The binder covered a mostly helical surface of an acylphosphatase from a Planctomycetaceae bacterium, where an exposed tryptophan and small alanines lay among charged residues, bordered by strands and loops. The starting design, an 85-residue minibinder, met this surface with its fourth and fifth helices. All structures and binding effects were model predictions, and experiments might show otherwise.

Target sequence: MTNSKKAMNVIRNRVIFTGRVQGVGFRYATNMQARSYRVGGYVRNLQDGTVELVIEGEREEVAWFIASVQERMTGVIKETNKTIEVASGEFAEFSVLY

Starting binder sequence: MSAEEILRRQEELLAEAAEDPEDVRAFRRLAEKYPELIASVLAVDPEDVERFTEEVLKLRRAMSDEEFRAFRRAYRILREALRAR

The two are predicted to dock like this:
């Protein structure tokens, strides 16, 4: 059953973390945290040394999850860059991508 | 509206909506400990994504994992109750 009106209340946030973010357990920690939030999406390392986090969910769930990642990884994150996009609804769960 | 008035109204709604009274007691404890921060998050329309995210981060940094989990549980109940009205 497809409900386009409910899909409009779901957002996608694309978040790029810079800093000492690769090789420090970032993806593992983020994936474990995702289990406590009603979100789908993925986390992966990018070739430029950053970490990309793509999250779909209701606005509050996405905000809560991002805040928790930022708090958990405060010591390694230099910058956090967020872009809001239209959600596709494609993610049934949260995962690590390579 | 004052922080105390926001918190009182939300606690009343939570008491009406929550199936588990422990969720109400947990919210009350959080509101006593973090009244300004919780009131600030509750006062922001979630459609104002940038403002909401800013206030949420302040709250997240102040709370323990357990406290934040309890806050999220209460918020979900309040949101469901408001949508039902």

The first step tested Val56Leu+Arg76Asp+Arg79Tyr in the binder. Val56 and Arg76 rested against target Trp64, and Arg76 and Arg79 formed salt bridges with target Glu61 and Glu60, respectively. The variant was predicted to be a far worse binder than the starting design. It could not be placed reliably, possibly because both arginines were gone and an aspartate faced an acidic patch.

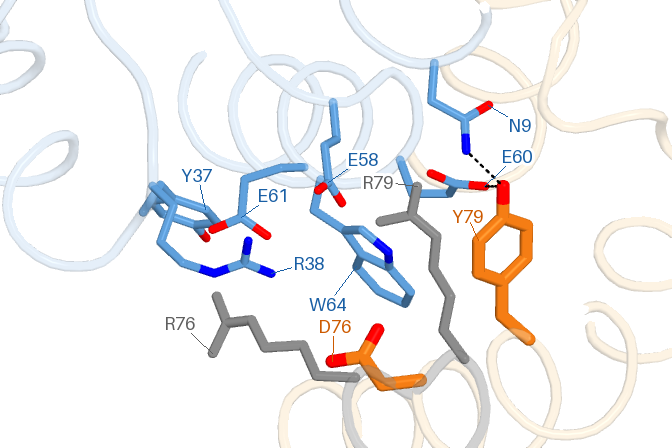
Binder mutations Arg76Asp and Arg79Tyr, with old side chains gray, new ones orange, and target residues including Glu60, Glu61 and Trp64 blue. Each close-up shows one of several predicted models, with close polar atoms joined by dashes; the discussion ignores those that don't recur across predictions.

Phe52Ile+Arg76Gln+Arg79Trp replaced the same arginines and a fourth-helix ring that contacted target Glu60 and Ala63. In silico, it looked like a large downgrade. Ile52 kept only Ala63, while Gln76 and Trp79 hydrogen-bonded to target Glu61 and Glu60. These neutral bonds may not have made up for the lost charge pairs and aromatic packing.

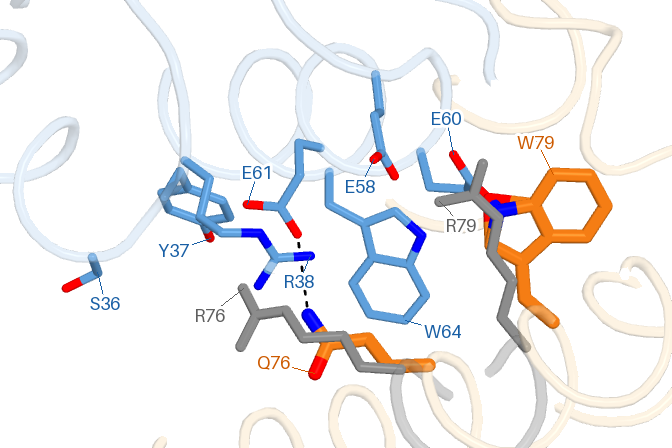
Arg76Gln and Arg79Trp beside target Glu60, Glu61 and Trp64.

Phe52His+Arg72Leu+Arg76Val again changed Phe52 and Arg76, along with fifth-helix Arg72, which hydrogen-bonded to the target's Ser36 backbone and lay against its Tyr37 and Trp64. Benchmarked against the starting design, the variant ranked far lower for predicted binding. No dependable arrangement emerged, perhaps because leucine and valine could not supply the arginines' polar contacts.

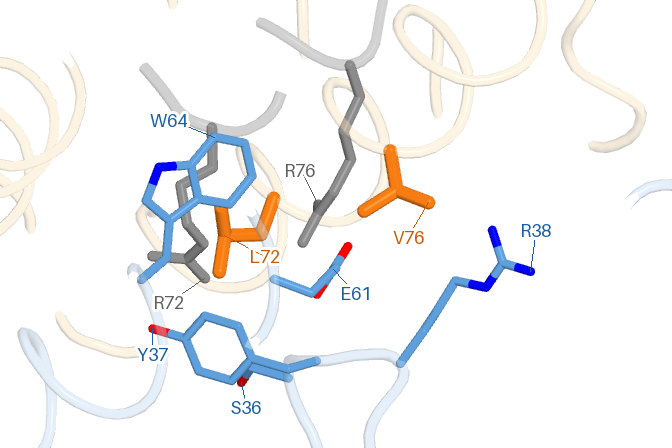
Arg72Leu and Arg76Val near target Ser36, Tyr37, Glu61 and Trp64.

Leu57Tyr+Arg60Asn altered the fourth helix, where Leu57 touched target Ala67 and Gln70, and Arg60 lay along target Ala67, Ser68 and Glu71, hydrogen-bonding to the serine. The computed result was a major setback. Tyr57 added contact with Glu71, but Asn60 was probably too short to replace the arginine, and scarcely reached its partners.

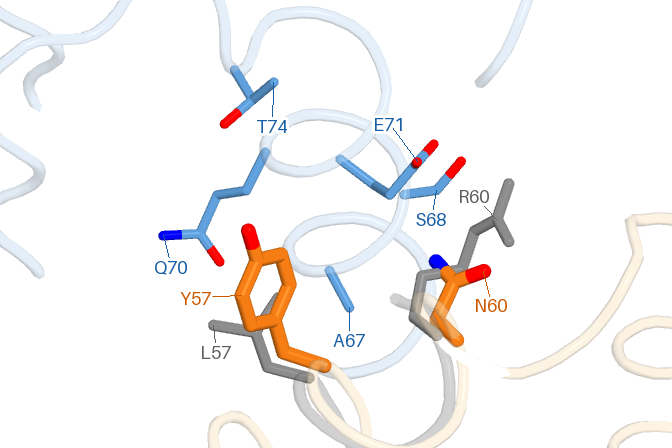
Leu57Tyr and Arg60Asn opposite target Ala67, Ser68, Gln70 and Glu71.

Phe68Leu exchanged a fifth-helix ring that leaned on target Trp64. The mutation greatly weakened modelled binding. Leu68 still touched the tryptophan, but contacts shifted elsewhere: binder Arg72 gained a salt bridge to target Glu61, while binder Arg60 lost its hydrogen bond and Arg83 its bridge to target Glu58. A flat ring may have seated the helix better than a branched chain.

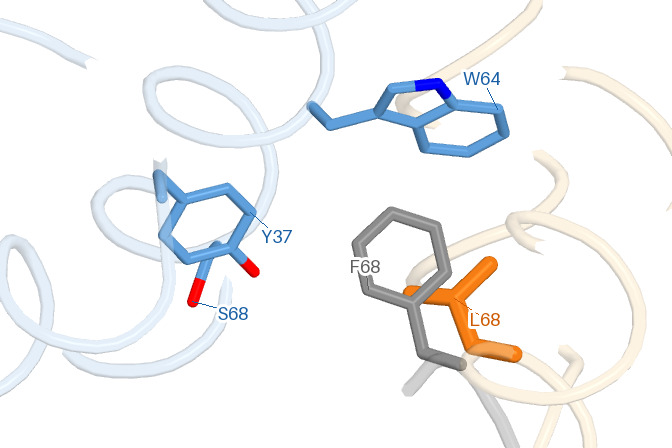
Phe68Leu beside target Tyr37, Trp64 and Ser68.

Leu57Ile moved the branch point of the side chain touching target Ala67 and Gln70. When it was introduced, predicted binding improved, and this variant became the working design. Ile57 retained only Ala67, but binder Glu47, Val49 and Thr53 gained contacts with target Arg59, Ile11 and Ala63, respectively. The benefit may therefore have come from a small repositioning of the binder.

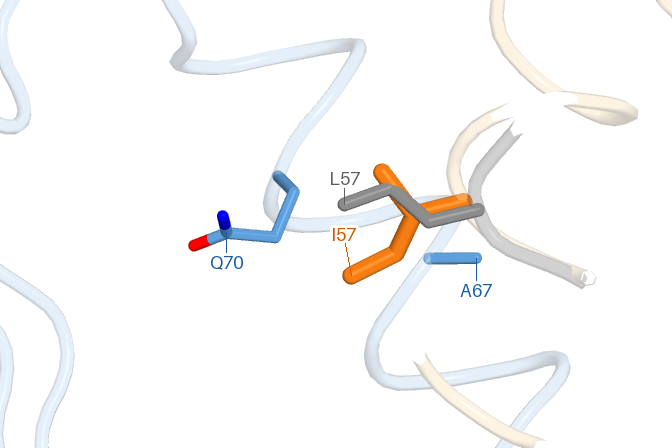
Leu57Ile facing target Ala67 and Gln70.

Phe52Met+Arg83Leu removed the ring over target Glu60 and Ala63 and an arginine then paired with target Glu58 and Glu60. The variant was expected to bind far worse than the working design. Met52 held only Ala63, and Leu83 merely grazed target Lys5. Reduced packing, the missing salt bridges, or both could have been responsible.

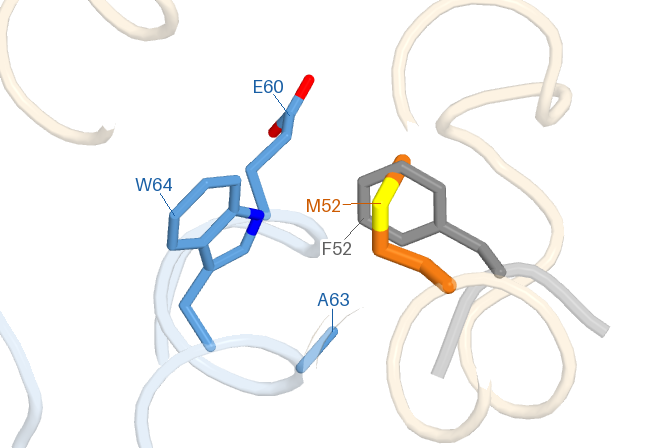
Phe52Met near target Glu60, Ala63 and Trp64.

Thr53Ser+Arg79Leu changed a threonine that rested on target Ala63 and an arginine that by then hardly reached target Glu60. Checked computationally, the pair looked like an upgrade and was carried forward. Ser53 made little contact, whereas Leu79 settled against Glu60. Packing along the glutamate's carbon chain may have been worth more than a loosely engaged charge, although neither mutation was tested alone.

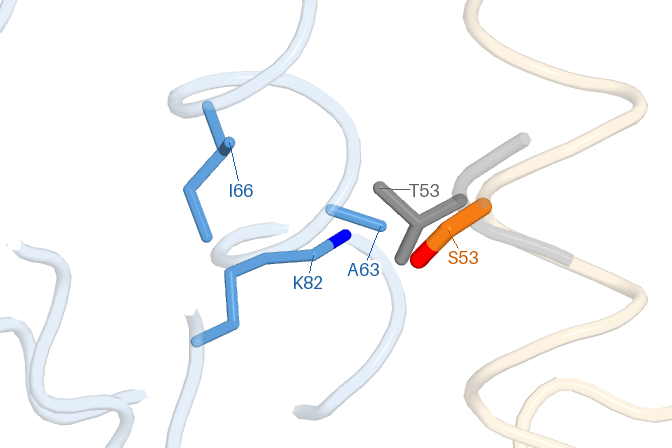
Thr53Ser near target Ala63, Ile66 and Lys82.

Pro46Val+Val49Tyr+Ile57Leu followed. Loop residue Pro46 brushed target Arg59 and Glu60, fourth-helix Val49 contacted target Arg59 and Ile84, and Ile57 touched target Ala67. Against the working design, the variant ranked higher for predicted binding and replaced it. Val46 packed against Arg59 and Glu60, while Tyr49 extended to target Ile11, Asn13 and Ala63 and hydrogen-bonded to the asparagine. The restored Leu57 regained target Gln70, and binder Arg61 formed a salt bridge with target Glu71. The tyrosine's wider reach plausibly helped, but its share could not be separated.

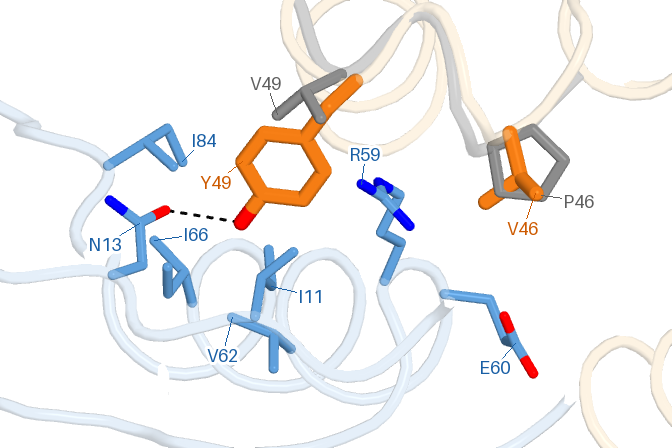
Val49Tyr and Pro46Val among target Ile11, Asn13, Arg59, Glu60 and Ile84.

Tyr49Met+Leu57Gln+Arg83His replaced that tyrosine, the leucine on target Ala67 and Gln70, and an arginine now only loosely near target Glu58 and Glu60. The prediction amounted to a setback. Met49 lost target Asn13 and Ala63, and Gln57 and His83 made little contact, suggesting a poorer fit along the fourth helix.

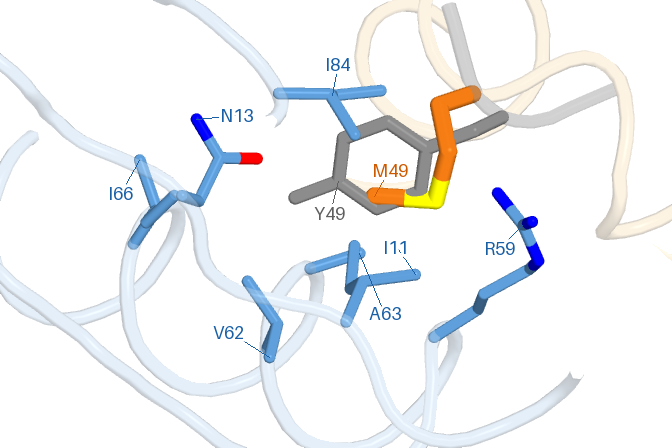
Tyr49Met beside target Ile11, Asn13, Arg59 and Ile84.

Tyr49Glu+Arg72His changed the tyrosine bonded to target Asn13 and the arginine bonded to target Ser36 and Tyr37. Together the mutations weakened computed binding. Glu49 formed a salt bridge with target Arg59, and His72 stayed against target Tyr37 and Trp64 while hydrogen-bonding to Glu61. These new polar contacts apparently did not repay the loss of the original bonds and the tyrosine's broad packing.

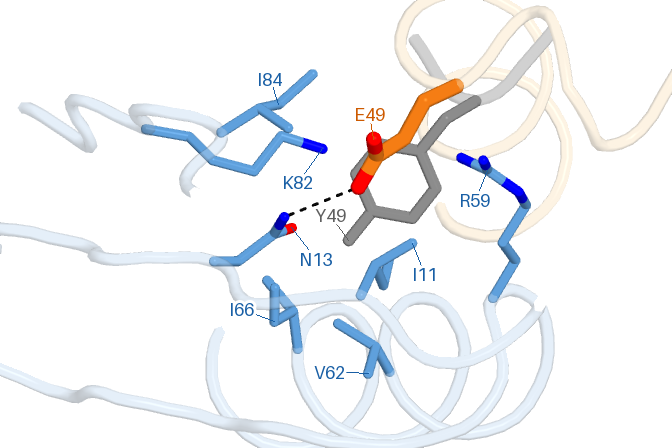
Tyr49Glu near target Asn13, Arg59 and Ile84.

Glu47Trp+Arg83Asn altered two peripheral residues that only skimmed the target, around its Asn9, Glu58 and Arg59. With these mutations in place, predicted binding was essentially unchanged, and the working design was retained. Trp47 lay against target Met8, Asn9 and Arg59, while Asn83 remained largely free. Extra contact at this rim seemed to add little.

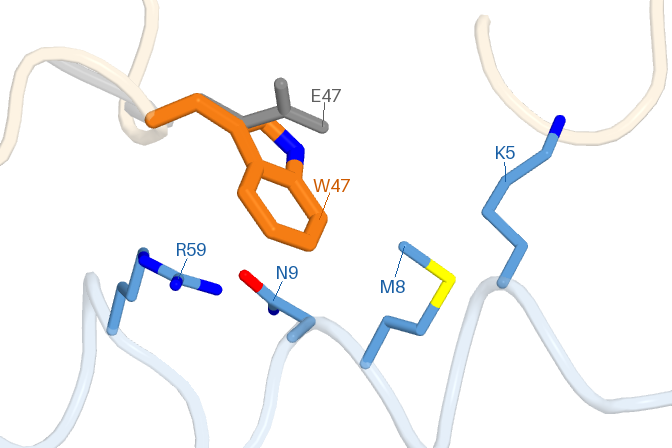
Glu47Trp beside target Met8, Asn9 and Arg59.

Tyr49Glu+Arg60Met+Glu80Gln replaced the hydrogen-bond partners of target Asn13 and Ser68, plus a fifth-helix glutamate with no lasting target contact. The variant was modelled as a much worse binder than the working design. Glu49 made only a salt bridge to target Arg59, Met60 kept the arginine's packing without its hydrogen bond, and Gln80 stayed unengaged. Losing the ring and both bonds was the likely cost.

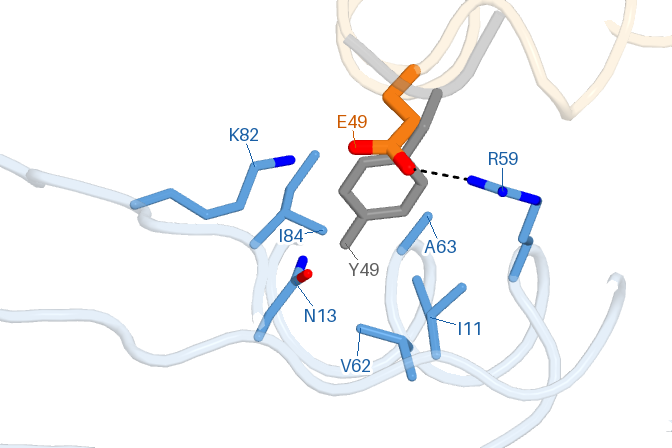
Tyr49Glu with target Ile11, Asn13, Arg59 and Ala63.

Phe68His put a smaller, more polar ring in place of the phenylalanine on target Trp64. In silico, the change looked about even, and it was not adopted. His68 preserved the contact. Given the earlier leucine result, ring shape appeared to matter more here than hydrophobicity.

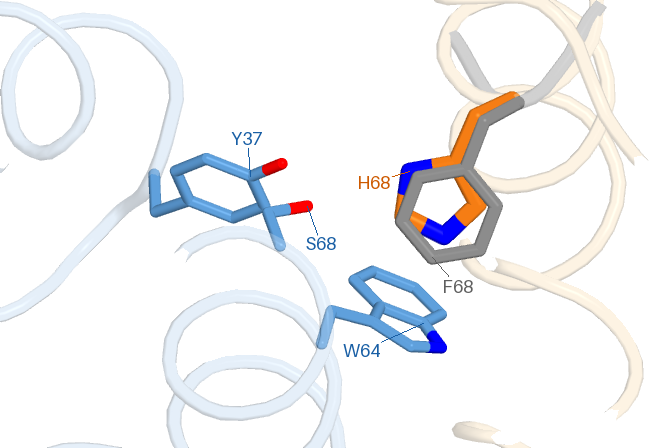
Phe68His beside target Tyr37, Trp64 and Ser68.

Tyr49Lys+Arg76Leu+Glu80Asp changed the tyrosine spanning target Ile11, Asn13 and Ile84, the arginine on target Arg38, Glu61 and Trp64, and the unengaged glutamate. Compared with the working design, it ranked far lower for expected binding. Lys49 made only glancing contact, and neither Leu76 nor Asp80 held the target. Repulsion between the lysine and target Arg59 may have compounded the loss of the ring and the Glu61 salt bridge.

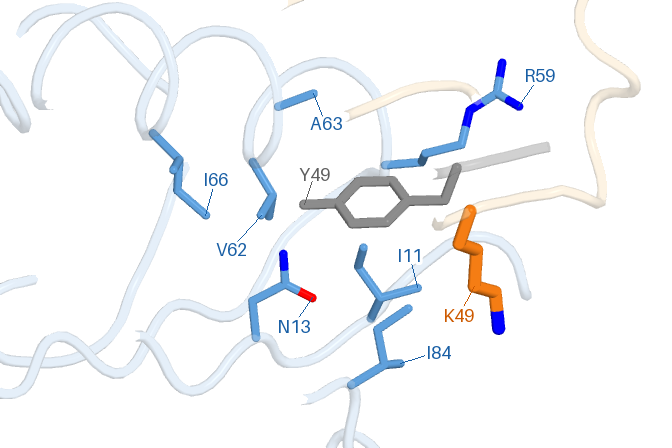
Tyr49Lys near target Ile11, Arg59 and Ile84.

Phe52Tyr added a hydroxyl to the ring lying on target Glu60 and Ala63. The predicted effect was neutral, so the phenylalanine stayed. Tyr52 kept both contacts and hydrogen-bonded to target Trp64, a gain perhaps offset by the cost of removing water from the hydroxyl.

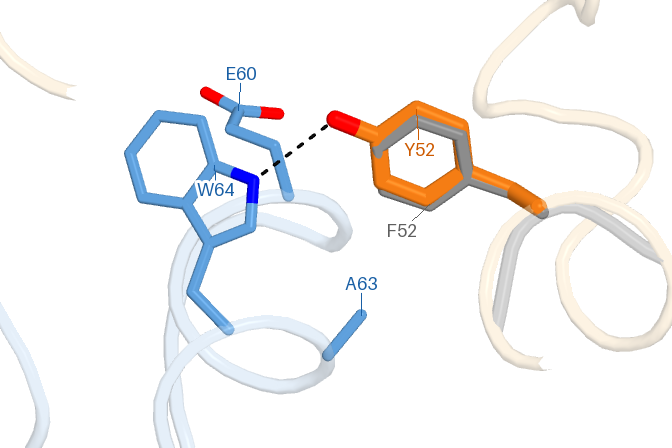
Phe52Tyr facing target Glu60, Ala63 and Trp64.

Ser53Trp+Arg72Ile+Arg76Glu replaced a serine that lightly touched target Ala63 and Lys82, and both arginines lying against target Trp64. These mutations sharply weakened predicted binding. No reliable complex was obtained, so contacts could not explain the result. Crowding by the new tryptophan, lost hydrogen bonds and repulsion from target Glu61 were all plausible causes.

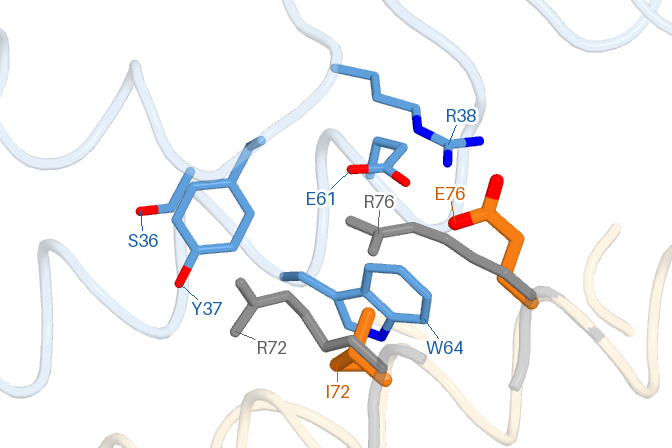
Arg72Ile and Arg76Glu, laid onto the earlier design's pose, near target Ser36, Tyr37, Glu61 and Trp64.

The best design overall was the starting binder with Pro46Val+Val49Tyr+Thr53Ser+Arg79Leu, position 57 having returned to leucine. It was predicted to bind far better than the start, with a confidently modelled interface.

Final binder sequence: MSAEEILRRQEELLAEAAEDPEDVRAFRRLAEKYPELIASVLAVDVEDYERFSEEVLKLRRAMSDEEFRAFRRAYRILLEALRAR

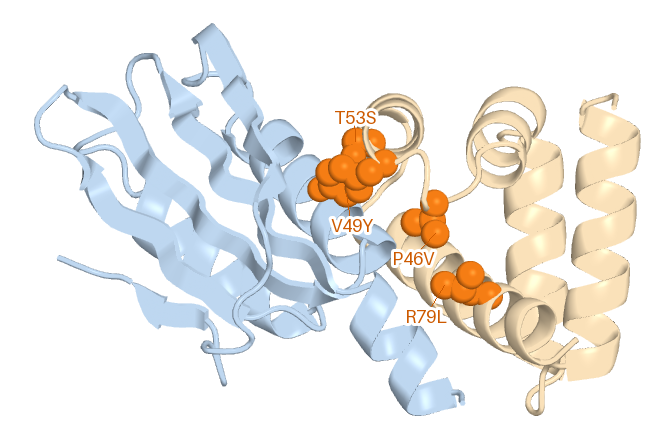
The final complex, with the target pale blue, the binder pale orange, and side chains that differ from the start as orange spheres.

Overall, the predictions favored a binder that surrounded target Trp64 with Val56, Phe68, Arg72, Tyr75 and Arg76. They preferred rings at three binder positions: tyrosine at 49, reaching target Ile11, Asn13 and Ile84; phenylalanine or tyrosine at 52, over target Glu60 and Ala63; and phenylalanine or histidine at 68. Aliphatic side chains suited binder positions 46, 57 and 79, and a small residue suited 53. Arginines at 60, 72 and 76 combined packing with polar bonds to target Ser68, Ser36 and Glu61, respectively. Every variant that replaced one of these arginines fared worse, although each also carried other mutations.

The predictions argued against acidic residues at binder position 76, charged residues or methionine at 49, and non-aromatic residues at 52 or 68, with only the case at 68 isolated by a single mutation. Added contacts did not guarantee a predicted gain, and new polar bonds did not rescue variants that had given up these rings or arginines.